# Mutating a minibinder against a bacterial DUF309 domain-containing protein

The target, a bacterial DUF309 domain-containing protein: MRHEDLQRGIAFFNHGEFLKCHDYFEELIPLVSGQDAEFLHGLIELAAACYHLKQGNVFGARYLLTSAIDLFTPCRPSYQGFDIEGLLAQIERCRLLTDGLEDDEDIGFDESHLPQIHRK

The starting minibinder, 67 residues long: SLEEIQRSIERKLREIKRKTQRIRELLDIVADPAISRESRRRAAIEIPQLHKRSRQLWREVRAAEAQ

A model of the two together, with the target as the first chain:
Amino acid sequence: MRHEDLQRGIAFFNHGEFLKCHDYFEELIPLVSGQDAEFLHGLIELAAACYHLKQGNVFGARYLLTSAIDLFTPCRPSYQGFDIEGLLAQIERCRLLTDGLEDDEDIGFDESHLPQIHRK
Amino acid sequence: SLEEIQRSIERKLREIKRKTQRIRELLDIVADPAISRESRRRAAIEIPQLHKRSRQLWREVRAAEAQ
């Protein structure tokens, strides 16, 4: 996988363009395998979770956040120059915040708590 | 046989494509304020199930390609 392609998709994520990030990496999946593919699946599912959170759909986001944690855990502490240990901490915090939200309540998720993917 | 492996891969790739299209449709539903909260919640539940199945299919395709 080219690092430039990875950086472009992650830039979509970090700018809050979660649907663009999701779609971009979905198109790259056929071109990768092994741990690179698992990492991209993690990014796809995290982007979908953040998209859900922006739309106020907390329930679906919880499942996606848990799945992203499982996909990123083997990538610790860093992968392809990105800080995965820090990312996992942010995703776990995000998941805990969704646990504090009531089912059936129309409460917006604070976007300042959404993860950011940092270089290491 | 190689032909049987290739046909299996092609079937799985078609299923993946259908799920990818379904996920995009559901993401549009999640974002649409004109759609009921119940329908948007149902769409939000289906998306992770589809991602999980798609991920499983990709693993099977990669395993078959290694043969």
């Amino acid at each position: 996988m080219r690092h430039e392609d990875l950086q472009r998709g992650i830039a979509f994520f970090n700018h809050g363009e979660f649907l663009k990030c999701h779609d971009y990496f979905e198109e790259l999946i056929p071109l990768v395998s092994g741990q690179d593919a698992e990492f991209l699946h993690g990014l796809i599912e995290l982007a979908a979770a953040c998209y859900h959170l922006k739309q106020g759909n907390v329930f679906g986001a919880r499942y996606l956040l848990t799945s992203a944690i499982d996909l990123f855990t083997p990538c610790r502490p860093s992968y392809q120059g990105f800080d995965i240990e820090g990312l996992l901490a942010q995703i776990e915090r995000c998941r805990l915040l969704t646990d504090g939200l009531e089912d059936d309540e129309d409460i917006g998720f604070d976007e300042s708590h959404l993860p950011q993917i940092h270089r290491k | 046989s190689l032909e049987e492996i290739q046909r299996s891969i092609e079937r799985k790739l078609r299923e993946i494509k259908r799920k990818t299209q379904r996920i995009r449709e559901l993401l549009d539903i999640v974002a649409d304020p004109a759609i009921s909260r119940e329908s948007r919640r149902r769409a939000a539940i289906e998306i992770p199930q589809l991602h999980k199945r798609s991920r499983q299919l990709w693993r099977e395709v990669r395993a078959a390609e290694a043969q």

Two binder helices lay across a mostly helical site. Helix 1 placed Leu27 against target Leu19, His22 and Tyr51, and paired Arg24 with target Asp23. Helix 2 ran from target Phe59 and Tyr63, past Ile44 and Glu45, to the target stretch from Ile29 to Ser33.

Nothing here was measured; every structure and every effect on binding was predicted. Each design added mutations to the template, meaning the best design so far, and was compared with it.

Design 1. The predicted affinity of T20K/H51Y was improved. Binder Thr20 had only grazed target Glu26, whereas the longer Lys20 lay against it and formed a salt bridge with Glu27. On helix 2, binder Tyr51 kept the histidine's hydrogen bond to target His22 and its packing against Ile44 and Glu45, while also reaching Ala48 and Leu64. Either the charge pair or the larger ring could have helped, and both entered the template.

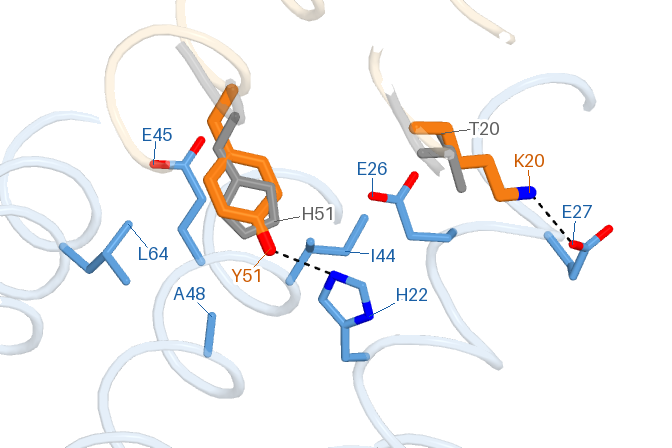
H51Y and T20K, with old side chains in gray, new ones in orange, and target residues including His22, Glu27, Ala48 and Leu64 in blue. The close-ups each come from a single predicted structure, whose polar contacts are dashed; the text goes by what most predictions agree on, which may be fewer bonds.

Design 2. Per the model, A44N/Y51F probably impaired recognition of the target. Binder Asn44, replacing a loosely engaged alanine on helix 2, hydrogen-bonded to target His52 and touched Asn57 and Gly60. Binder Phe51 preserved the ring's packing but had no hydroxyl to bond with target His22. Neither mutation could be blamed alone, and the pair was dropped.

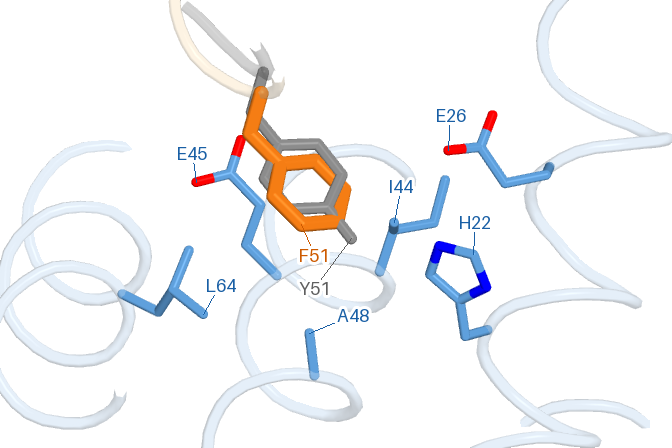
Y51F among target His22, Ile44, Glu45, Ala48 and Leu64.

Design 3. The A44N/R62K variant was predicted to bind less tightly than the template. This time binder Asn44 hydrogen-bonded to target Asp103. Near the end of helix 2, Arg62 had bonded to the target backbone at Ile29, Pro30 and Val32, and lysine lost the bond to Pro30. Arginine's broader array of hydrogen-bond donors may suit these carbonyls better, although contacts with target Phe59 and Leu64 also lapsed elsewhere.

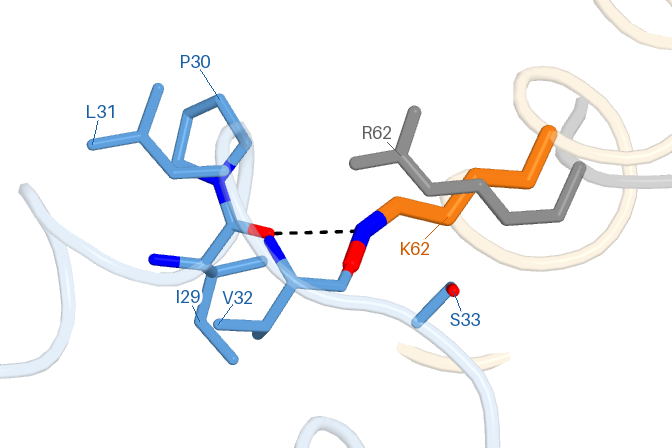
R62K beside the target stretch from Ile29 to Ser33.

Design 4. V30T/A44N was flagged by the model as probably tighter than the template. On helix 1, Thr30 kept valine's contact with target His52 but gave up Asn57. Binder Asn44 now hydrogen-bonded to that loop asparagine and rested against target Phe59 and Gly60. Threonine may have freed Asn57 for a new partner, which would explain why A44N had fared differently in other company. Both mutations were carried forward.

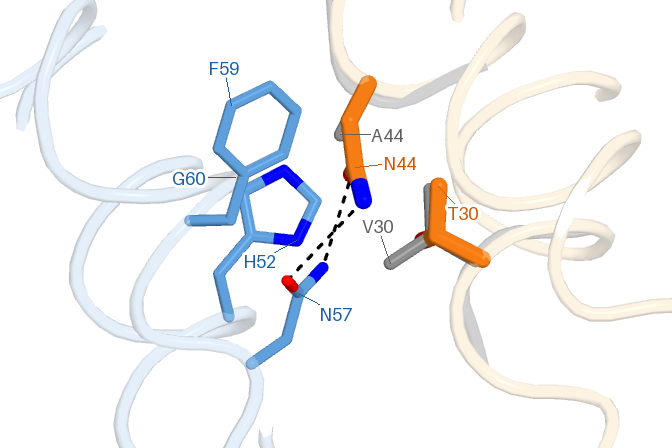
A44N and V30T with target His52, Asn57, Phe59 and Gly60.

Design 5. D28E/R41Q/Y51F seemed to help predicted binding. Binder Glu28 came within grazing distance of target Tyr51, while binder Gln41 surrendered arginine's salt bridge with target Asp103 and most of its contact with Phe59. Binder Phe51 again kept its packing without the bond to target His22, and binder Leu27 gained contacts with target Leu19 and His22. These trades did not clearly explain the gain, but they showed that the hydroxyl was dispensable here. All three mutations joined the template.

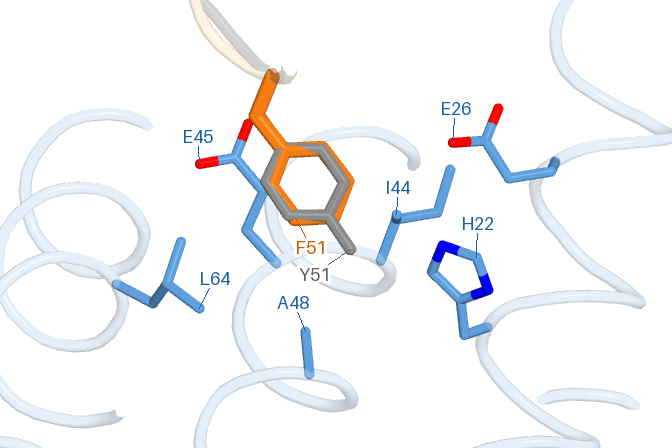
Y51F with target His22, Glu26, Ile44, Glu45, Ala48 and Leu64.

Design 6. The predicted affinity of K20S/L27A/I47P was severely compromised. Binder Ser20 hydrogen-bonded to target Glu26 but lost the salt bridge with Glu27, and binder Ala27 no longer reached target Leu19 or His22. Binder position 47 made little contact before or after, yet proline lacks a backbone NH and may have disturbed helix 2.

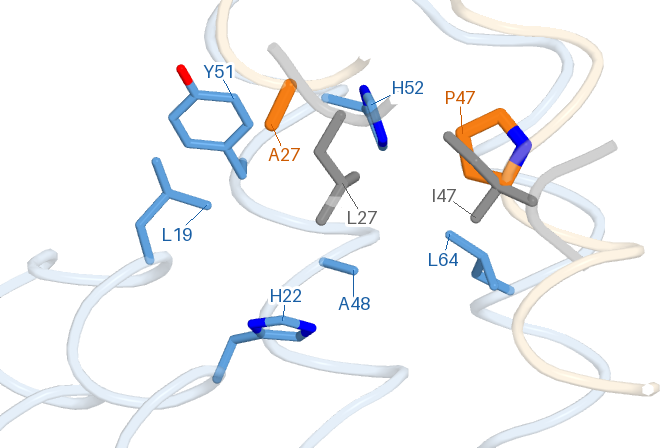
L27A and I47P near target Leu19, His22, Tyr51 and His52.

Design 7. According to the model, I23S/N44T/P48L probably weakened recognition. Binder Ser23 lost a faint contact with target His22, while binder Leu48 added target Leu64 to proline's contact with Tyr63. Binder Thr44 sat against target His52 and Gly60 without asparagine's hydrogen bond to Asn57, and binder Arg55 lost its bond to target Ser67. The missing polar contacts may have outweighed the extra packing.

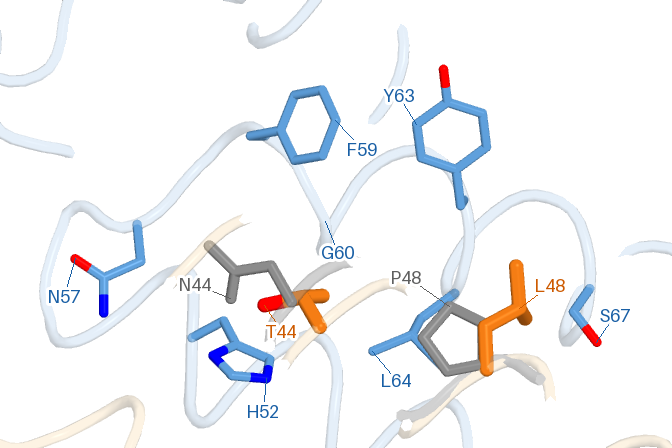
N44T and P48L with target His52, Asn57, Gly60, Tyr63 and Leu64.

Design 8. The complex with the R24P/F51L variant was predicted to be far less tight than the template's. Binder Pro24 forfeited the salt bridge with target Asp23 and put a poor helix former into helix 1. Binder Leu51 retained only target Glu45 from the broad patch that phenylalanine had covered, suggesting that a hydrophobic side chain also needed the right size and shape there.

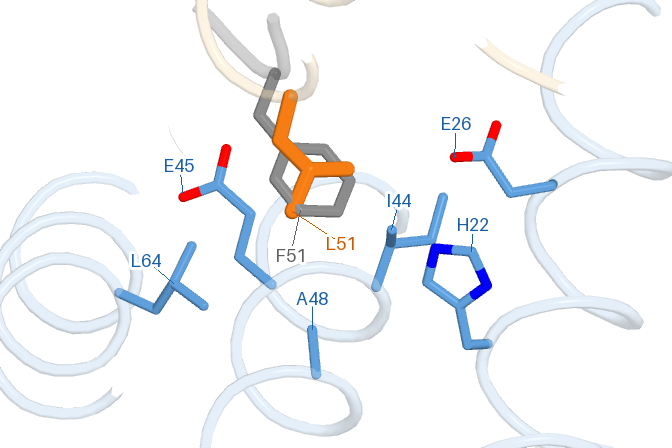
F51L facing target His22, Ile44, Glu45, Ala48 and Leu64.

Design 9. The model flagged A31D/R55L as probably much looser than the template. Binder Leu55 still leaned on target His41 and Leu71 but could not reproduce arginine's salt bridge with Glu45 or hydrogen bond to Ser67. Binder Asp31 gained a hydrogen bond to target Tyr51, although placing a charge where alanine had packed may have carried its own cost.

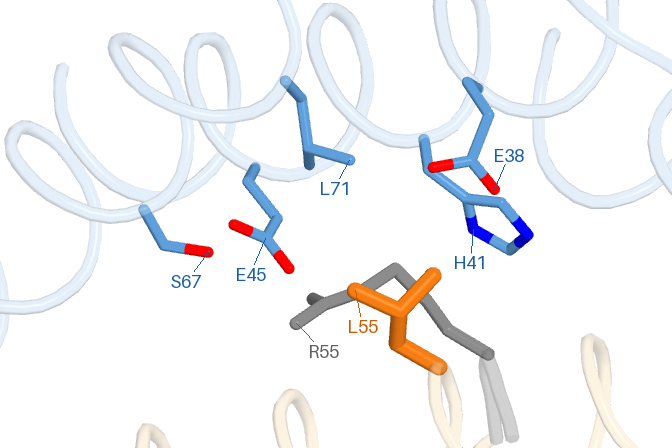
R55L with target His41, Glu45, Ser67 and Leu71.

Design 10. A31G/Q41G/N44D seemed neutral for predicted binding. Binder Gly31 loosened its hold on target Tyr51 and Gln55, and Gly41 replaced a binder side chain that was hardly engaged. Binder Asp44 preserved the hydrogen bond to target Asn57 but sat near the like charge of Asp103. A new salt bridge from binder Arg40 to that target aspartate may have compensated. The template stayed unchanged.

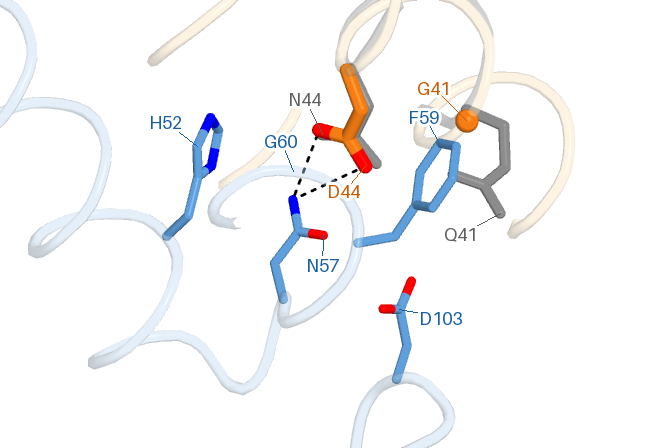
N44D and Q41G near target Asn57, Phe59, Gly60 and Asp103.

Design 11. The predicted affinity of K20V/I29E was essentially unaltered. Binder Val20 stayed against target Glu26 but lost the salt bridge with Glu27, and binder position 29 made no steady contact in either form. The lysine's charge pair thus appeared replaceable, though binder Arg40 again picked up target Asp103 and may have masked a loss. Neither mutation was kept.

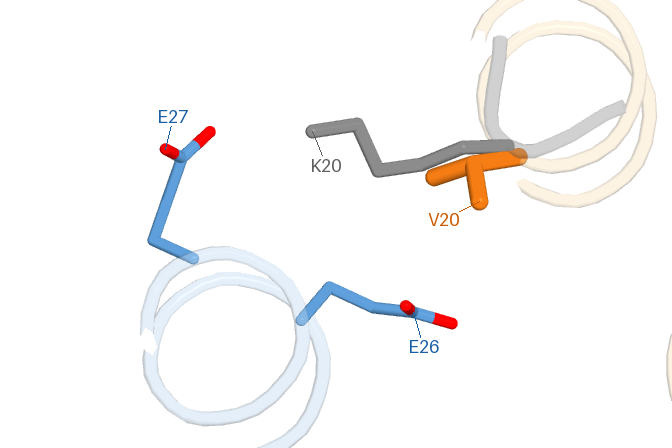
K20V beside target Glu26 and Glu27.

Design 12. Per the model, T30Y/P48V probably impaired recognition severely. Binder Tyr30 added target Asn57 to its contact with His52, and binder Val48 added target Leu64 to Tyr63. Elsewhere, helix 1 lost contacts with target Leu19 and Tyr51. The bulkier residues may have shifted the binder, but the contacts did not account for so large a decline.

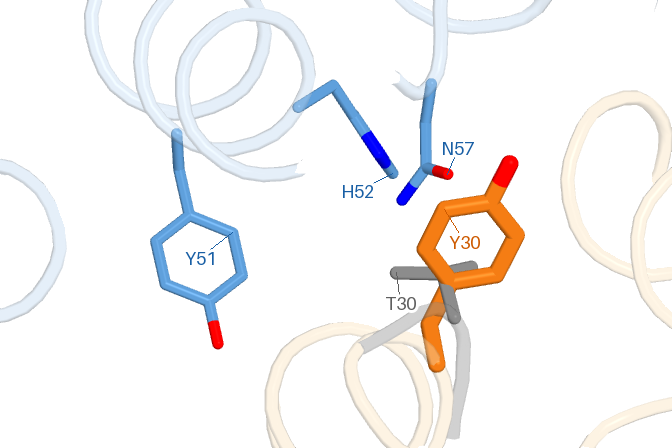
T30Y with target Tyr51, His52 and Asn57.

Design 13. The F51Q/R55I variant was expected to bind far less tightly than the template. Polar, flexible Gln51 on the binder only skimmed the surface where the ring had been seated. Binder Ile55 touched target His41 and Glu45 but offered neither the salt bridge nor the bond to Ser67. Helix 2 had probably lost two anchors on neighboring turns.

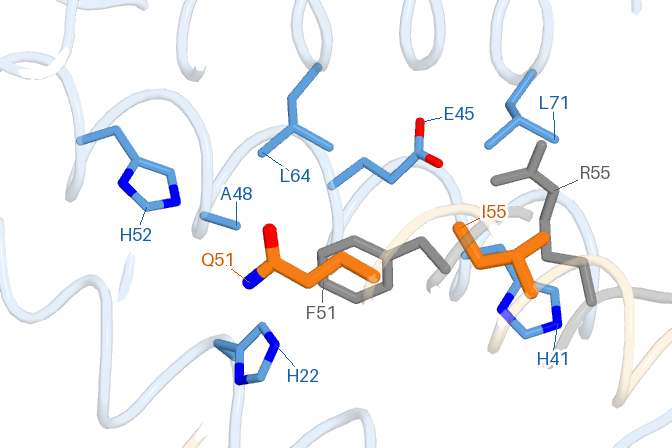
F51Q and R55I with target His22, His41, Glu45, Ala48 and Leu64.

Design 14. R40Y/Q41H was flagged as probably indistinguishable from the template in predicted binding. Binder Arg40 had lacked a steady partner, whereas Tyr40 hydrogen-bonded to target Asn57 and lay against Asp103. Binder His41 remained as marginal as the glutamine. New contacts with these polar loop residues may have done little more than replace water, and the pair was not adopted.

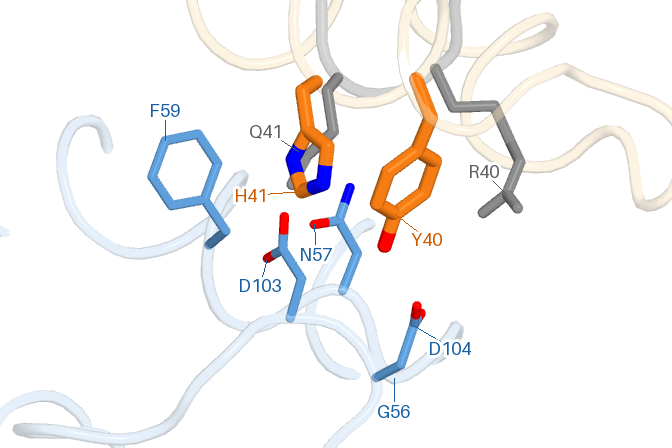
R40Y and Q41H near target Asn57, Phe59 and Asp103.

Design 15. The computed affinity of R24K/N44S/W58M was heavily compromised. Despite keeping the positive charge, binder Lys24 did not maintain the salt bridge with target Asp23. Binder Ser44 still bonded to target Asn57 but left Phe59 and Gly60, and binder Met58 lost nearly all of tryptophan's packing against target Ile29 and Pro30. Each smaller side chain gave up something, so any of them could have contributed.

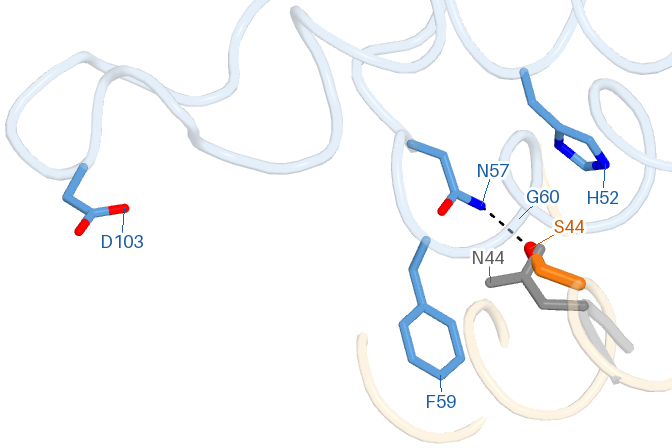
N44S with target Asn57, Phe59 and Gly60.

Design 16. In the model, L27Q/I47L probably did great harm to recognition. Binder Gln27 only brushed target Leu19, His22 and Tyr51, where leucine had nestled, and nearby binder Lys20 and Arg24 also lost packing. Since binder position 47 was barely engaged with either side chain, the polar residue at 27 was the likelier cause, though it was not tested alone.

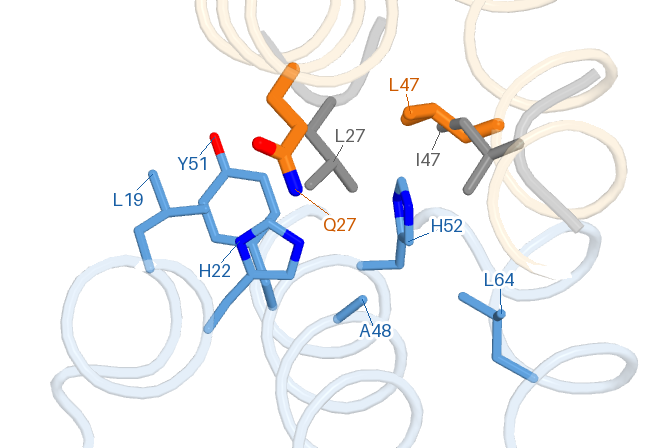
L27Q and I47L with target Leu19, His22, Tyr51, His52 and Leu64.

Design 17. The complex with the I47F/R62K variant was predicted to be much weaker than the template's. Binder Phe47 pressed against target His52, which isoleucine had only grazed, and this time binder Lys62 retained the backbone bonds to target Ile29, Pro30 and Val32. The contacts left this result unexplained.

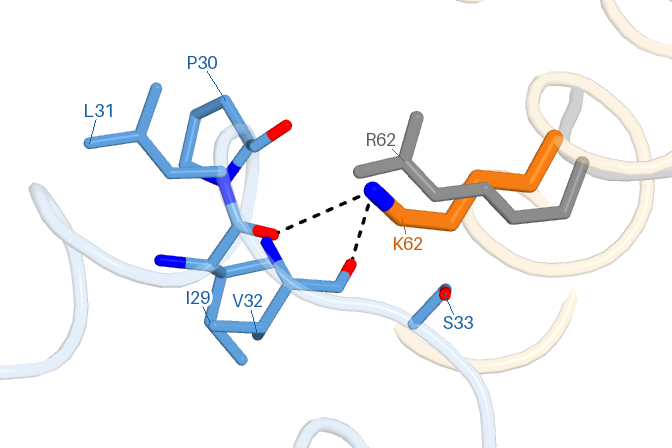
R62K alongside target Ile29, Pro30, Val32 and Ser33.

Design 18. K20Y/F51L seemed to hurt predicted binding badly. The mutations removed the binder lysine that had paired with target Glu27 and the ring that had covered target His22, Ile44, Glu45, Ala48 and Leu64. The variant could not be placed reliably on the target, so its new contacts were unknown. The outcome echoed design 8, which also carried F51L.

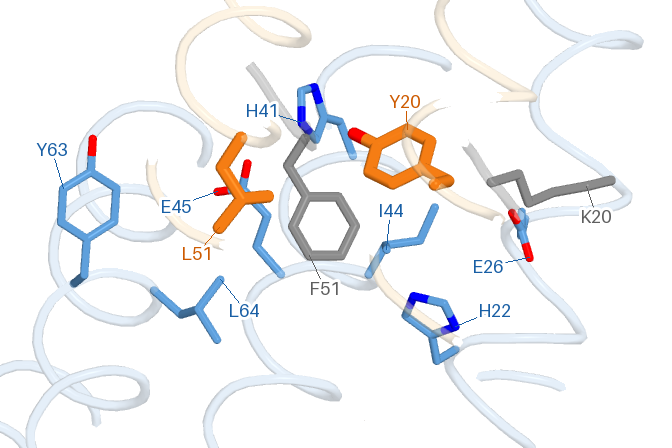
F51L and K20Y with target His22, Glu26, Ile44, Glu45 and Leu64.

The best design overall was design 5, which differed from the start by T20K/D28E/V30T/R41Q/A44N/H51F. It was predicted to bind far better than the starting minibinder, and its interface was modelled with confidence.

Its sequence: SLEEIQRSIERKLREIKRKKQRIRELLEITADPAISRESRQRANIEIPQLFKRSRQLWREVRAAEAQ

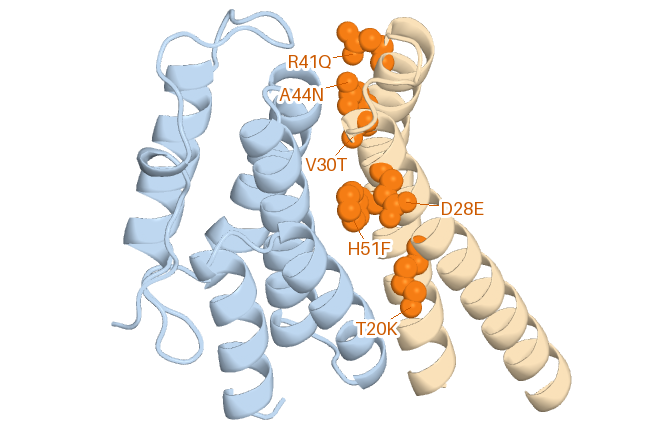
The whole final complex, with the target in pale blue, the binder in pale orange and the side chains that differ from the start as orange spheres.

Because mutations always came in groups, the preferences at single positions remained inferences. On binder helix 1, the predictions favored leucine at 27 against target Leu19, His22 and Tyr51, and arginine at 24 opposite target Asp23. Compact residues suited binder positions 30 and 31. Binder Lys20 complemented target Glu27, although valine was tolerated there in one combination.

On binder helix 2, they favored a phenylalanine or tyrosine ring at 51, reaching target Ala48 and Leu64, and arginine at 55 to pair with target Glu45. Binder Trp58 covered target Ile29 and Pro30, and binder Arg62 bonded to the backbone there. Binder Asn44 was favored alongside Thr30, where it bonded to target Asn57, while binder Ile45 and Pro48 supplied nonpolar packing against target Phe59 and Tyr63. Binder positions 29, 40 and 41 appeared permissive.

The predictions disfavored designs that introduced helical prolines, shrank binder Leu27 or made it polar, removed the rings at 51 or 58, or added aromatic bulk at 30 or 47. They also went against every design that replaced binder Arg24, Arg55 or Arg62, even where lysine preserved the charge.